Student: The target is the peptidase C51 domain of glutathionylspermidine synthase from Crithidia fasciculata.

Its sequence: CLPLSSFERKAPCKQPYRKMGVKWQCVEFVRRYLASRKAVWMTSLCTAEEVWREENLFVDVRDGRPVEVVRTPNKSTGPAPAVADIVVWGEGPETPFGHVAIVTEVCASCVRVAEQNQGFEKWPEDVPFSREIAMRTTESGEVELLD

The starting minibinder, 66 residues long: QKTPYPKDPEEGGPYRVRLRGSSDVSRAEIIKILRRRAEKNGESVEDFLRSNGMDDEVIDLLIEQL

Backbone model:
């Protein structure tokens, strides 16, 4: 068996993302952002939650090596949100395959995210955010995104 | 050992993932590096990226002309 390419690290899923239409645009949006801005390829996924769970999902296109990630659960004392963080949601009633977005701005009590390729043919320099997510910090330093 | 995952069952997030050490890279620098890698394989940059599993839409985005 030949090994997978340096950009492809997992077996195919039963329903590849390309067959899911508008609902899968969020994963494609993030993949395009990473490839075009960070020289990082996000390899194949079956669900958005795999961004959180899978090891070696991200590959540096310059040398083909895995990119190390920092994972921060919600409502934890880990690093506060920062621009370019990937925000991931698992399966839910309105997001049967999960959801993913990129933090574009951090406010005092919110984060702003971009999460779909709405009306853009190219990746613009000043990408408008698609929504704000309220953010709360507890007295013990836990940061919670309220969504 | 496995990477740390949340221990508590969460009702689907949100979780945060940050790429360590990444910084913005210009498209010109990305293409320069990829050309060097493709040349080692005797391929065009497009064919190199495609054979490594990159979608045509992303390839076009990376190599977009002025």
């Amino acid at each position: 068996c030949l090994p997978l390419s340096s950009f492809e690290r997992k077996a195919p899923c039963k329903q590849p993302y390309r067959k899911m239409g508008v609902k899968w645009q969020c994963v494609e949006f993030v993949r395009r952002y990473l490839a075009s801005r960070k020289a990082v390829w996000m390899t194949s996924l079956c669900t958005a939650e795999e961004v959180w769970r899978e090891e070696n999902l991200f590959v540096d296109v310059r040398d083909g090596r895995p990119v190390e990630v920092v994972r921060t659960p919600n409502k934890s004392t880990g690093p506060a949100p920062a621009v370019a963080d990937i925000v991931v949601w698992g399966e839910g009633p309105e997001t049967p395959f999960g959801h993913v977005a990129i933090v574009t701005e951090v406010c005092a009590s919110c984060v702003r995210v971009a999460e779909q390729n709405q009306g853009f043919e190219k990746w613009p320099e000043d990408v408008p955010f698609s929504r704000e997510i309220a953010m709360r910090t507890t007295e013990s330093g836990e940061v919670e995104l309220l969504d | 050992q496995k990477t740390p995952y949340p221990k508590d069952p969460e009702e689907g997030g949100p979780y945060r993932v940050r790429l360590r050490g990444s910084s913005d890279v210009s498209r010109a620098e990305i293409i320069k590096i990829l050309r060097r890698r493709a040349e080692k394989n005797g391929e065009s940059v497009e064919d190199f990226l495609r054979s490594n599993g990159m979608d045509d839409e992303v390839i076009d985005l990376l190599i977009e002309q002025l």

Where does it sit on the target?

Tutor: Everything here is computed rather than measured, with effects on binding judged from predicted structures of the complex. The binder lays a strand between two target segments, making backbone hydrogen bonds to E68, V70 and T72 on one side and I86 and V88 on the other. Its side chains meet hydrophobic target residues such as W52, F58 and W89, as well as the acidic D85. Three binder helices lie against the neighboring surface.

Student: The first trial is Q1N+P14I+V17M. What are those residues doing, and what follows?

Tutor: Binder Q1 has no lasting contact. On the strand, P14 rests against target N74, W89 and L145, and V17 against target V51, W52 and V69. Predicted binding is unchanged, so the starting design remains the incumbent, meaning the best so far. I14 has the amide hydrogen that proline lacks and forms a backbone hydrogen bond with target N74, while the longer M17 also reaches target F58 and R71. Losses elsewhere, including binder R20's salt bridge to target E68, may offset these gains.

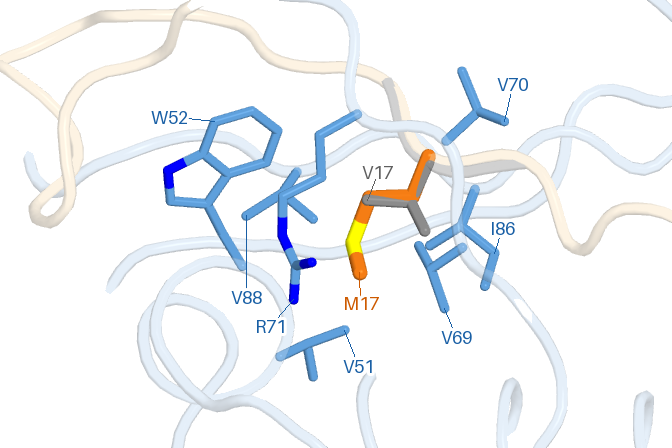
V17M among target V51, W52, V69 and R71, with the old side chain gray, the new one orange and target residues blue. Dashes in these pictures mark polar contacts in a single prediction; the text follows the consensus of the predictions, so the two can differ.

Student: What about F48Y?

Tutor: F48, in the binder's second helix, has no regular partner on the target. The mutation is predicted to be neutral and is dropped. The new hydroxyl bonds to the backbone of target V61, perhaps only repaying the cost of leaving water.

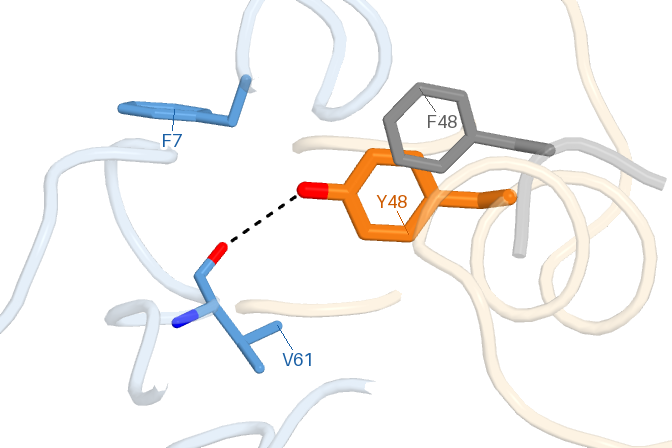
F48Y with target F7 and V61.

Student: How does E10Q+G12S+M54V+E64G fare?

Tutor: In the binder's loops, G12 pairs with the backbone of target G90 and M54 leans on target W41, while binder E10 and E64 hold no contact. The calculation is indifferent, and the incumbent stays. S12 and V54 keep the same partners, and Q10 and G64 find none, which probably explains the tie.

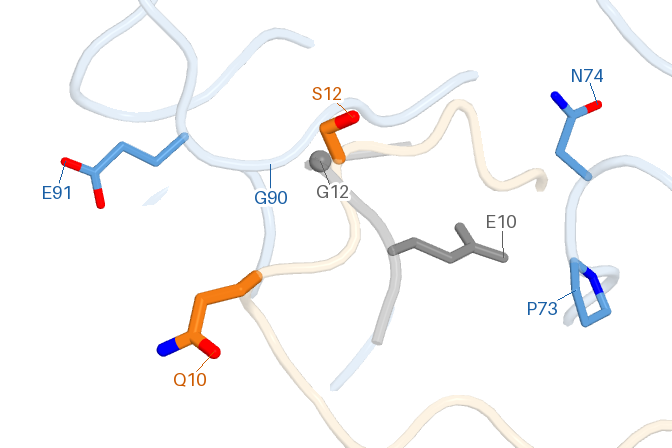
G12S and E10Q with target P73, N74, G90 and E91.

Student: And P6D+Y15F+R18K+V58M?

Tutor: Binder P6 and Y15 both touch target W52. R18, on the strand, forms a salt bridge with target D85 and bonds to the backbone of target A80, and V58 in the third helix meets target W41. Predicted binding is about the same, so none is kept. K18 preserves the salt bridge but loses the A80 bond, and F15 still covers W52. D6 only brushes target R53, and M58 moves to target R31 and R32. Retaining a ring and a positive charge on the strand may be enough to break even.

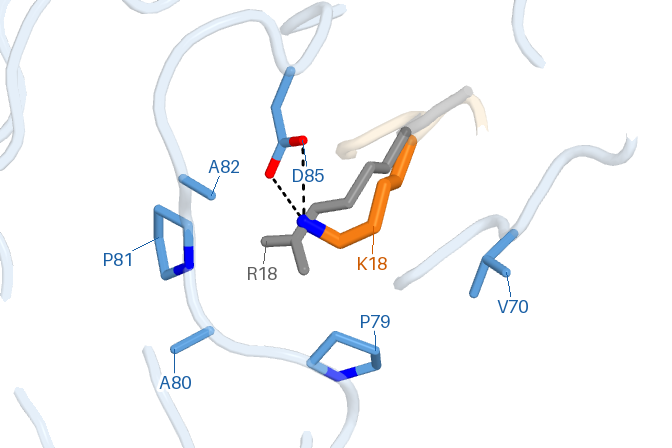
R18K with target V70, A80, P81 and D85.

Student: What happens with P14I+V17M+S26L?

Tutor: P14 lies by target W89 and V17 by target W52, as before, and S26 in the first helix has no stable contact. The combination is predicted to improve binding and becomes the incumbent. I14 and M17 largely repeat their earlier contacts, L26 settles against target E68, and the binder shifts its pose. Since the two strand mutations gave no gain alongside Q1N, S26L is the likely difference, though it may need them. Leucine can lie along the nonpolar part of a glutamate, which might steady the helix in a new position.

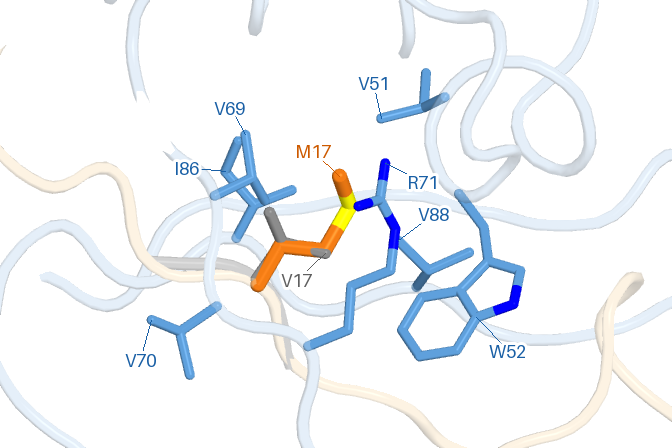
V17M with target V51, W52, V69, R71 and I86.

Student: What does E10N+I14W+R16Y do to that design?

Tutor: Binder E10 grazes target G90, and I14 contacts target N74, W89 and L145. R16 lies along target T72, P81 and L145 and pairs its charge with target D85. The modelled interface holds level, and the incumbent stands. N10 bonds to target R53, and W14 spreads to target V87, I133 and D147. Y16 gives up the salt bridge but lies against target P79, A80 and P81. Wider packing may compensate for the lost charge pair.

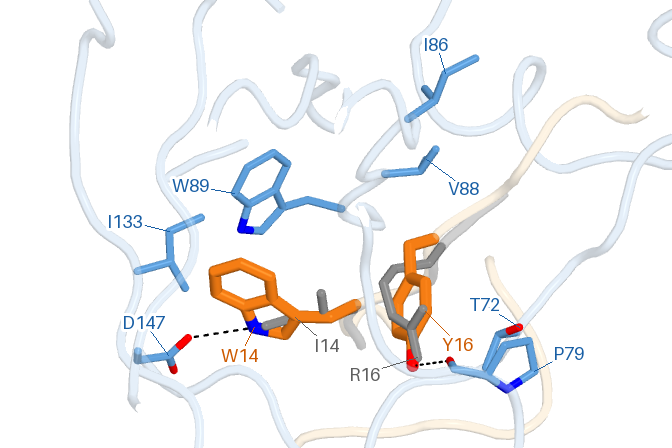
R16Y and I14W with target T72, P79, W89, I133 and D147.

Student: What about S22A?

Tutor: S22, in the loop after the strand, hydrogen-bonds to target D63 and touches target D60 and R65. The mutation is predicted to impair binding and is discarded. The pose shifts, leaving A22 in faint contact with target K38 and V40. Alanine differs from serine only by the hydroxyl, so that group's bond probably helps hold the loop in place.

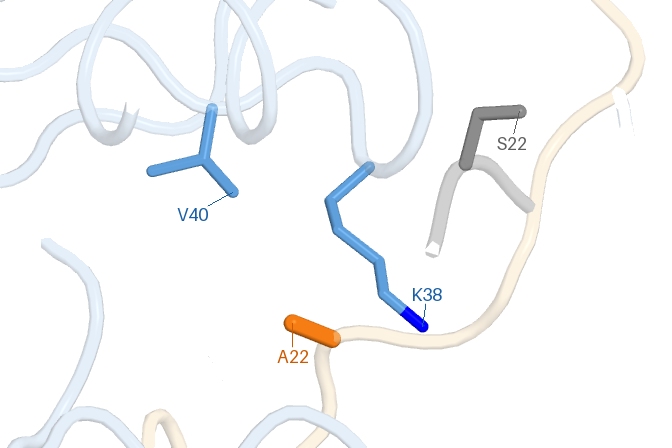
S22A with target K38 and V40, the old binder laid onto the new pose.

Student: And Y15F by itself?

Tutor: Y15 sits against target W52 and P73, with its backbone bonded to target V88. Predicted binding is unchanged, and tyrosine stays. F15 keeps all of these contacts, suggesting that the ring does the work and this hydroxyl is dispensable.

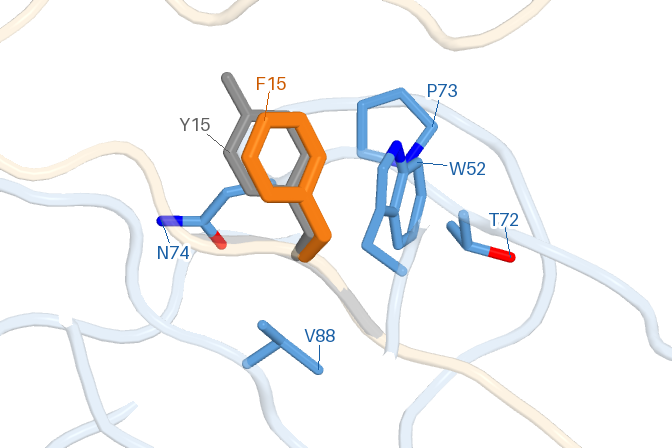
Y15F with target W52, P73 and V88.

Student: How does E11P+F48Y+G53D+L61Q turn out?

Tutor: In the binder's loops, E11 skims target E91 and G53 skims target R31 and W41. F48 is still unengaged, and L61 in the third helix touches target D63. The set is favored by the calculation, and all four mutations are carried forward. D53 forms a salt bridge with target R31, Y48 bonds to target T43, and P11 and Q61 keep their predecessors' neighbors. The new polar pairs are plausible contributors, but no single mutation can take the credit. F48Y alone made no difference in the earlier pose.

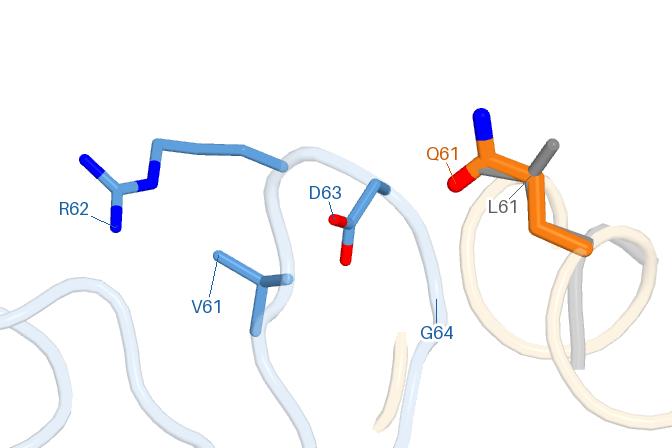
L61Q with target V61, R62, D63 and G64.

Student: What about I14Y?

Tutor: I14 still occupies the patch formed by target N74, W89 and L145. Predicted binding is reduced, so isoleucine remains. Yet Y14 also reaches target I133, L146 and D147 and hydrogen-bonds to W89. Bulk alone is an unlikely cause, since tryptophan was tolerated here alongside other mutations. Binder M17 loses its packing with target I86, but the contacts do not clearly explain the result.

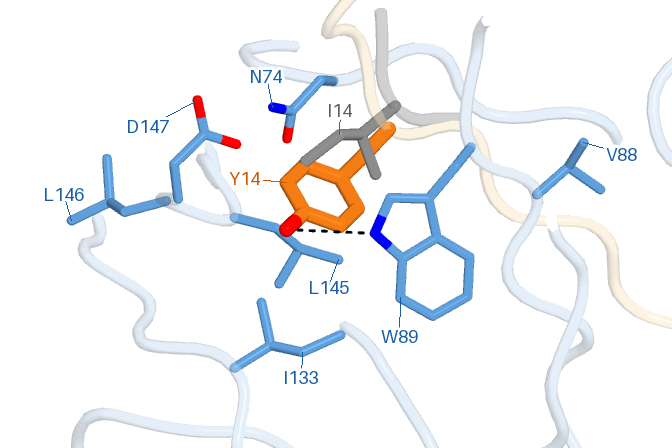
I14Y with target N74, W89, I133, L145 and D147.

Student: And its neighbor, G13I?

Tutor: G13, just before the strand, makes a backbone hydrogen bond with target G90. The mutation is predicted to be neutral and is left out. I13 reaches target N74, W89, L145 and their neighbors, while binder G12 takes over the bond to G90. The loop seems to accommodate the side chain by rearranging, without a net gain.

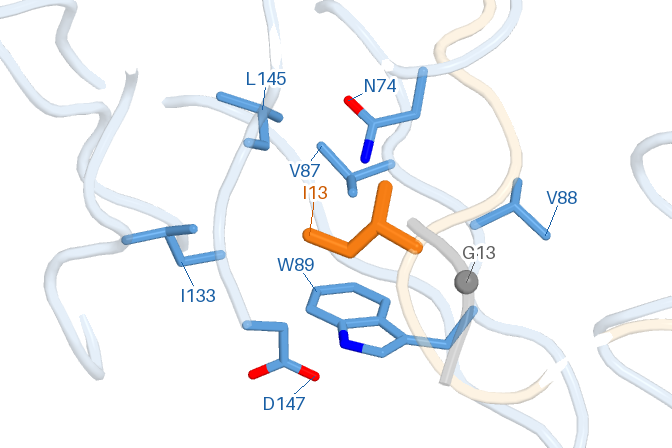
G13I with target N74, V87, W89 and L145, the old binder laid onto the new pose.

Student: What does I30A do?

Tutor: I30, in the first helix, presses against target L57 and P66. The modelled interface improves, giving a new incumbent. A30 keeps both partners. Binder I33 now meets target E55 and binder R37 meets target T43, while binder Y48 loses its bond to T43. A smaller side chain may let the helix settle closer, though the contacts at this position do not establish that.

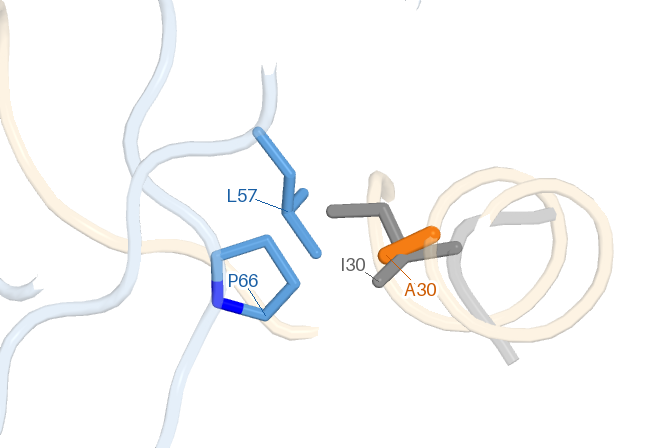
I30A with target L57 and P66.

Student: How about R16Q+S22Y+R37H+M54Y?

Tutor: R16 has its salt bridge to target D85, and S22 its hydrogen bond to target D63. R37 touches target T43 and bonds to the backbone of target E55, and M54 covers target W41 and V59. This set is predicted to be strongly deleterious and is rejected. The binder can no longer be placed reliably, so there are no new contacts to describe. Disturbing several anchors together is a likely cause, but their shares cannot be separated.

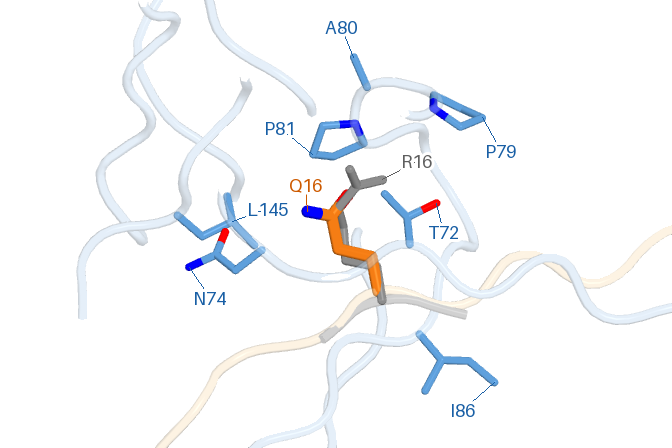
R16Q with target T72, P79, P81 and L145.

Student: What comes of Q1N+E29A+I33S?

Tutor: Binder Q1 and E29 make no persistent contact, and I33 in the first helix rests on target E55. The modelled interface deteriorates, so the incumbent is retained. A29 merely grazes target N56, and S33 has only glancing contact with target E55, N56 and L57. Losing the isoleucine's packing may be responsible, although no trial isolates it.

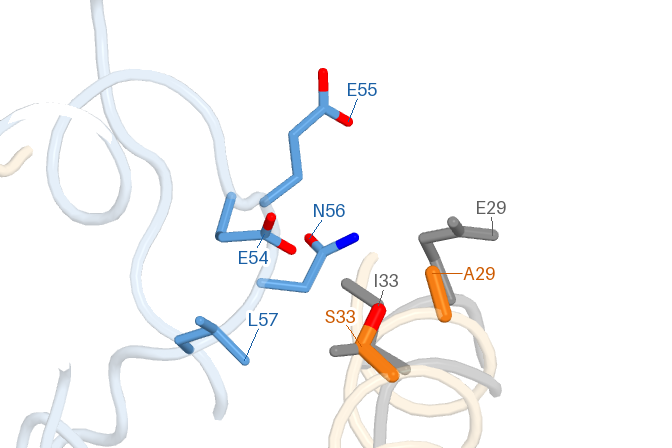
I33S and E29A with target E54, E55, N56 and L57.

Student: And Y15I+R18M+S51D?

Tutor: Y15 has its ring against target W52 and P73, R18 engages target D85 and A80, and S51 in the second helix has no settled partner. The combination is disfavored by the calculation and set aside. I15 still touches W52 and P73. M18 lies beside D85 without the salt bridge or the A80 bond, and D51 meets target K10. Phenylalanine and lysine were tolerated at these strand positions, so losing the ring, the charge or both may be the cost.

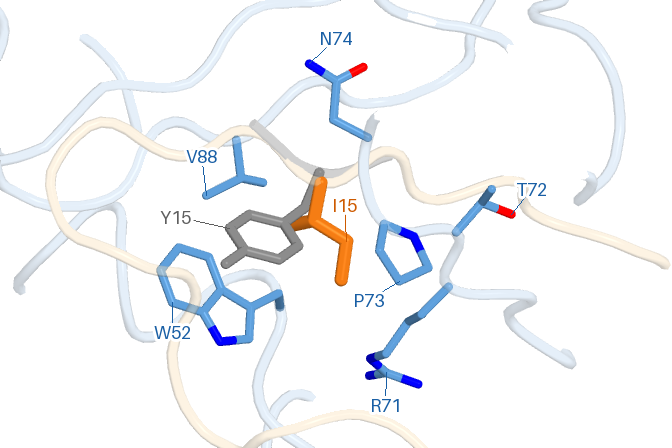
Y15I with target W52, T72, P73 and V88.

Student: What about E10L+G21L+L26H?

Tutor: Binder E10 lightly touches target G90. G21, at the end of the strand, pairs with the backbone of target E68, and L26 lies across target P66, V67 and E68. Predicted binding is greatly reduced, and the mutations are dropped. The pose shifts, with L21 meeting target K38 in place of the backbone pairing and H26 losing steady contact. L10 still only skims G90. The strand's end may need glycine's small size, and the helix its leucine, but these effects are entangled.

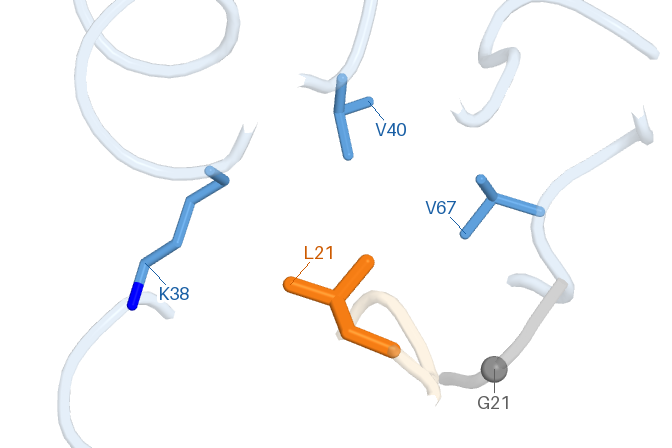
G21L with target K38, V40 and V67.

Student: Which design is best overall?

Tutor: The one carrying E11P+P14I+V17M+S26L+I30A+F48Y+G53D+L61Q. Its predicted binding is much improved over the start, and its interface is modelled with confidence.

Its sequence: QKTPYPKDPEPGGIYRMRLRGSSDVLRAEAIKILRRRAEKNGESVEDYLRSNDMDDEVIDQLIEQL

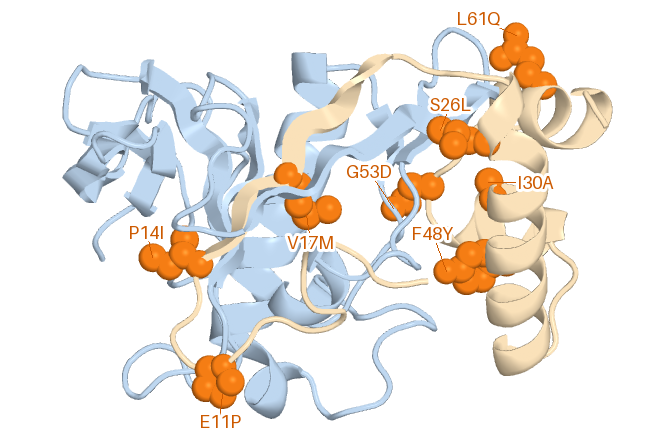
The whole final complex, with the target pale blue, the binder pale orange and side chains that differ from the start as orange spheres.

Student: So what does this target want from a binder?

Tutor: The predictions favor a strand at binder positions 14 to 21, held by backbone hydrogen bonds. Isoleucine at 14 suits target W89 and L145, and an aromatic ring at 15 suits target W52 and P73. Hydrophobic side chains at 17 and 19 fill the surface around target F58. Positive charges at 16 and 18 pair with target D85, although tyrosine at 16 is tolerated in one combination.

Beyond the strand, they favor glycine at 21 and a serine at 22 that bonds to target D63. The first helix does best with leucine at 26 by target P66 to E68, a small alanine at 30 against target L57, and isoleucine at 33 on target E55. The best design also sets an aspartate at 53 against target R31 and a methionine at 54 on target W41.

The calculations argue most directly against alanine at 22 and tyrosine at 14. From combined mutations, they also caution against bulk at 21, polar replacements at 26 or 33, losing both the ring at 15 and the charge at 18, and changing several polar anchors at once. Extra contacts alone do not reliably improve predicted binding.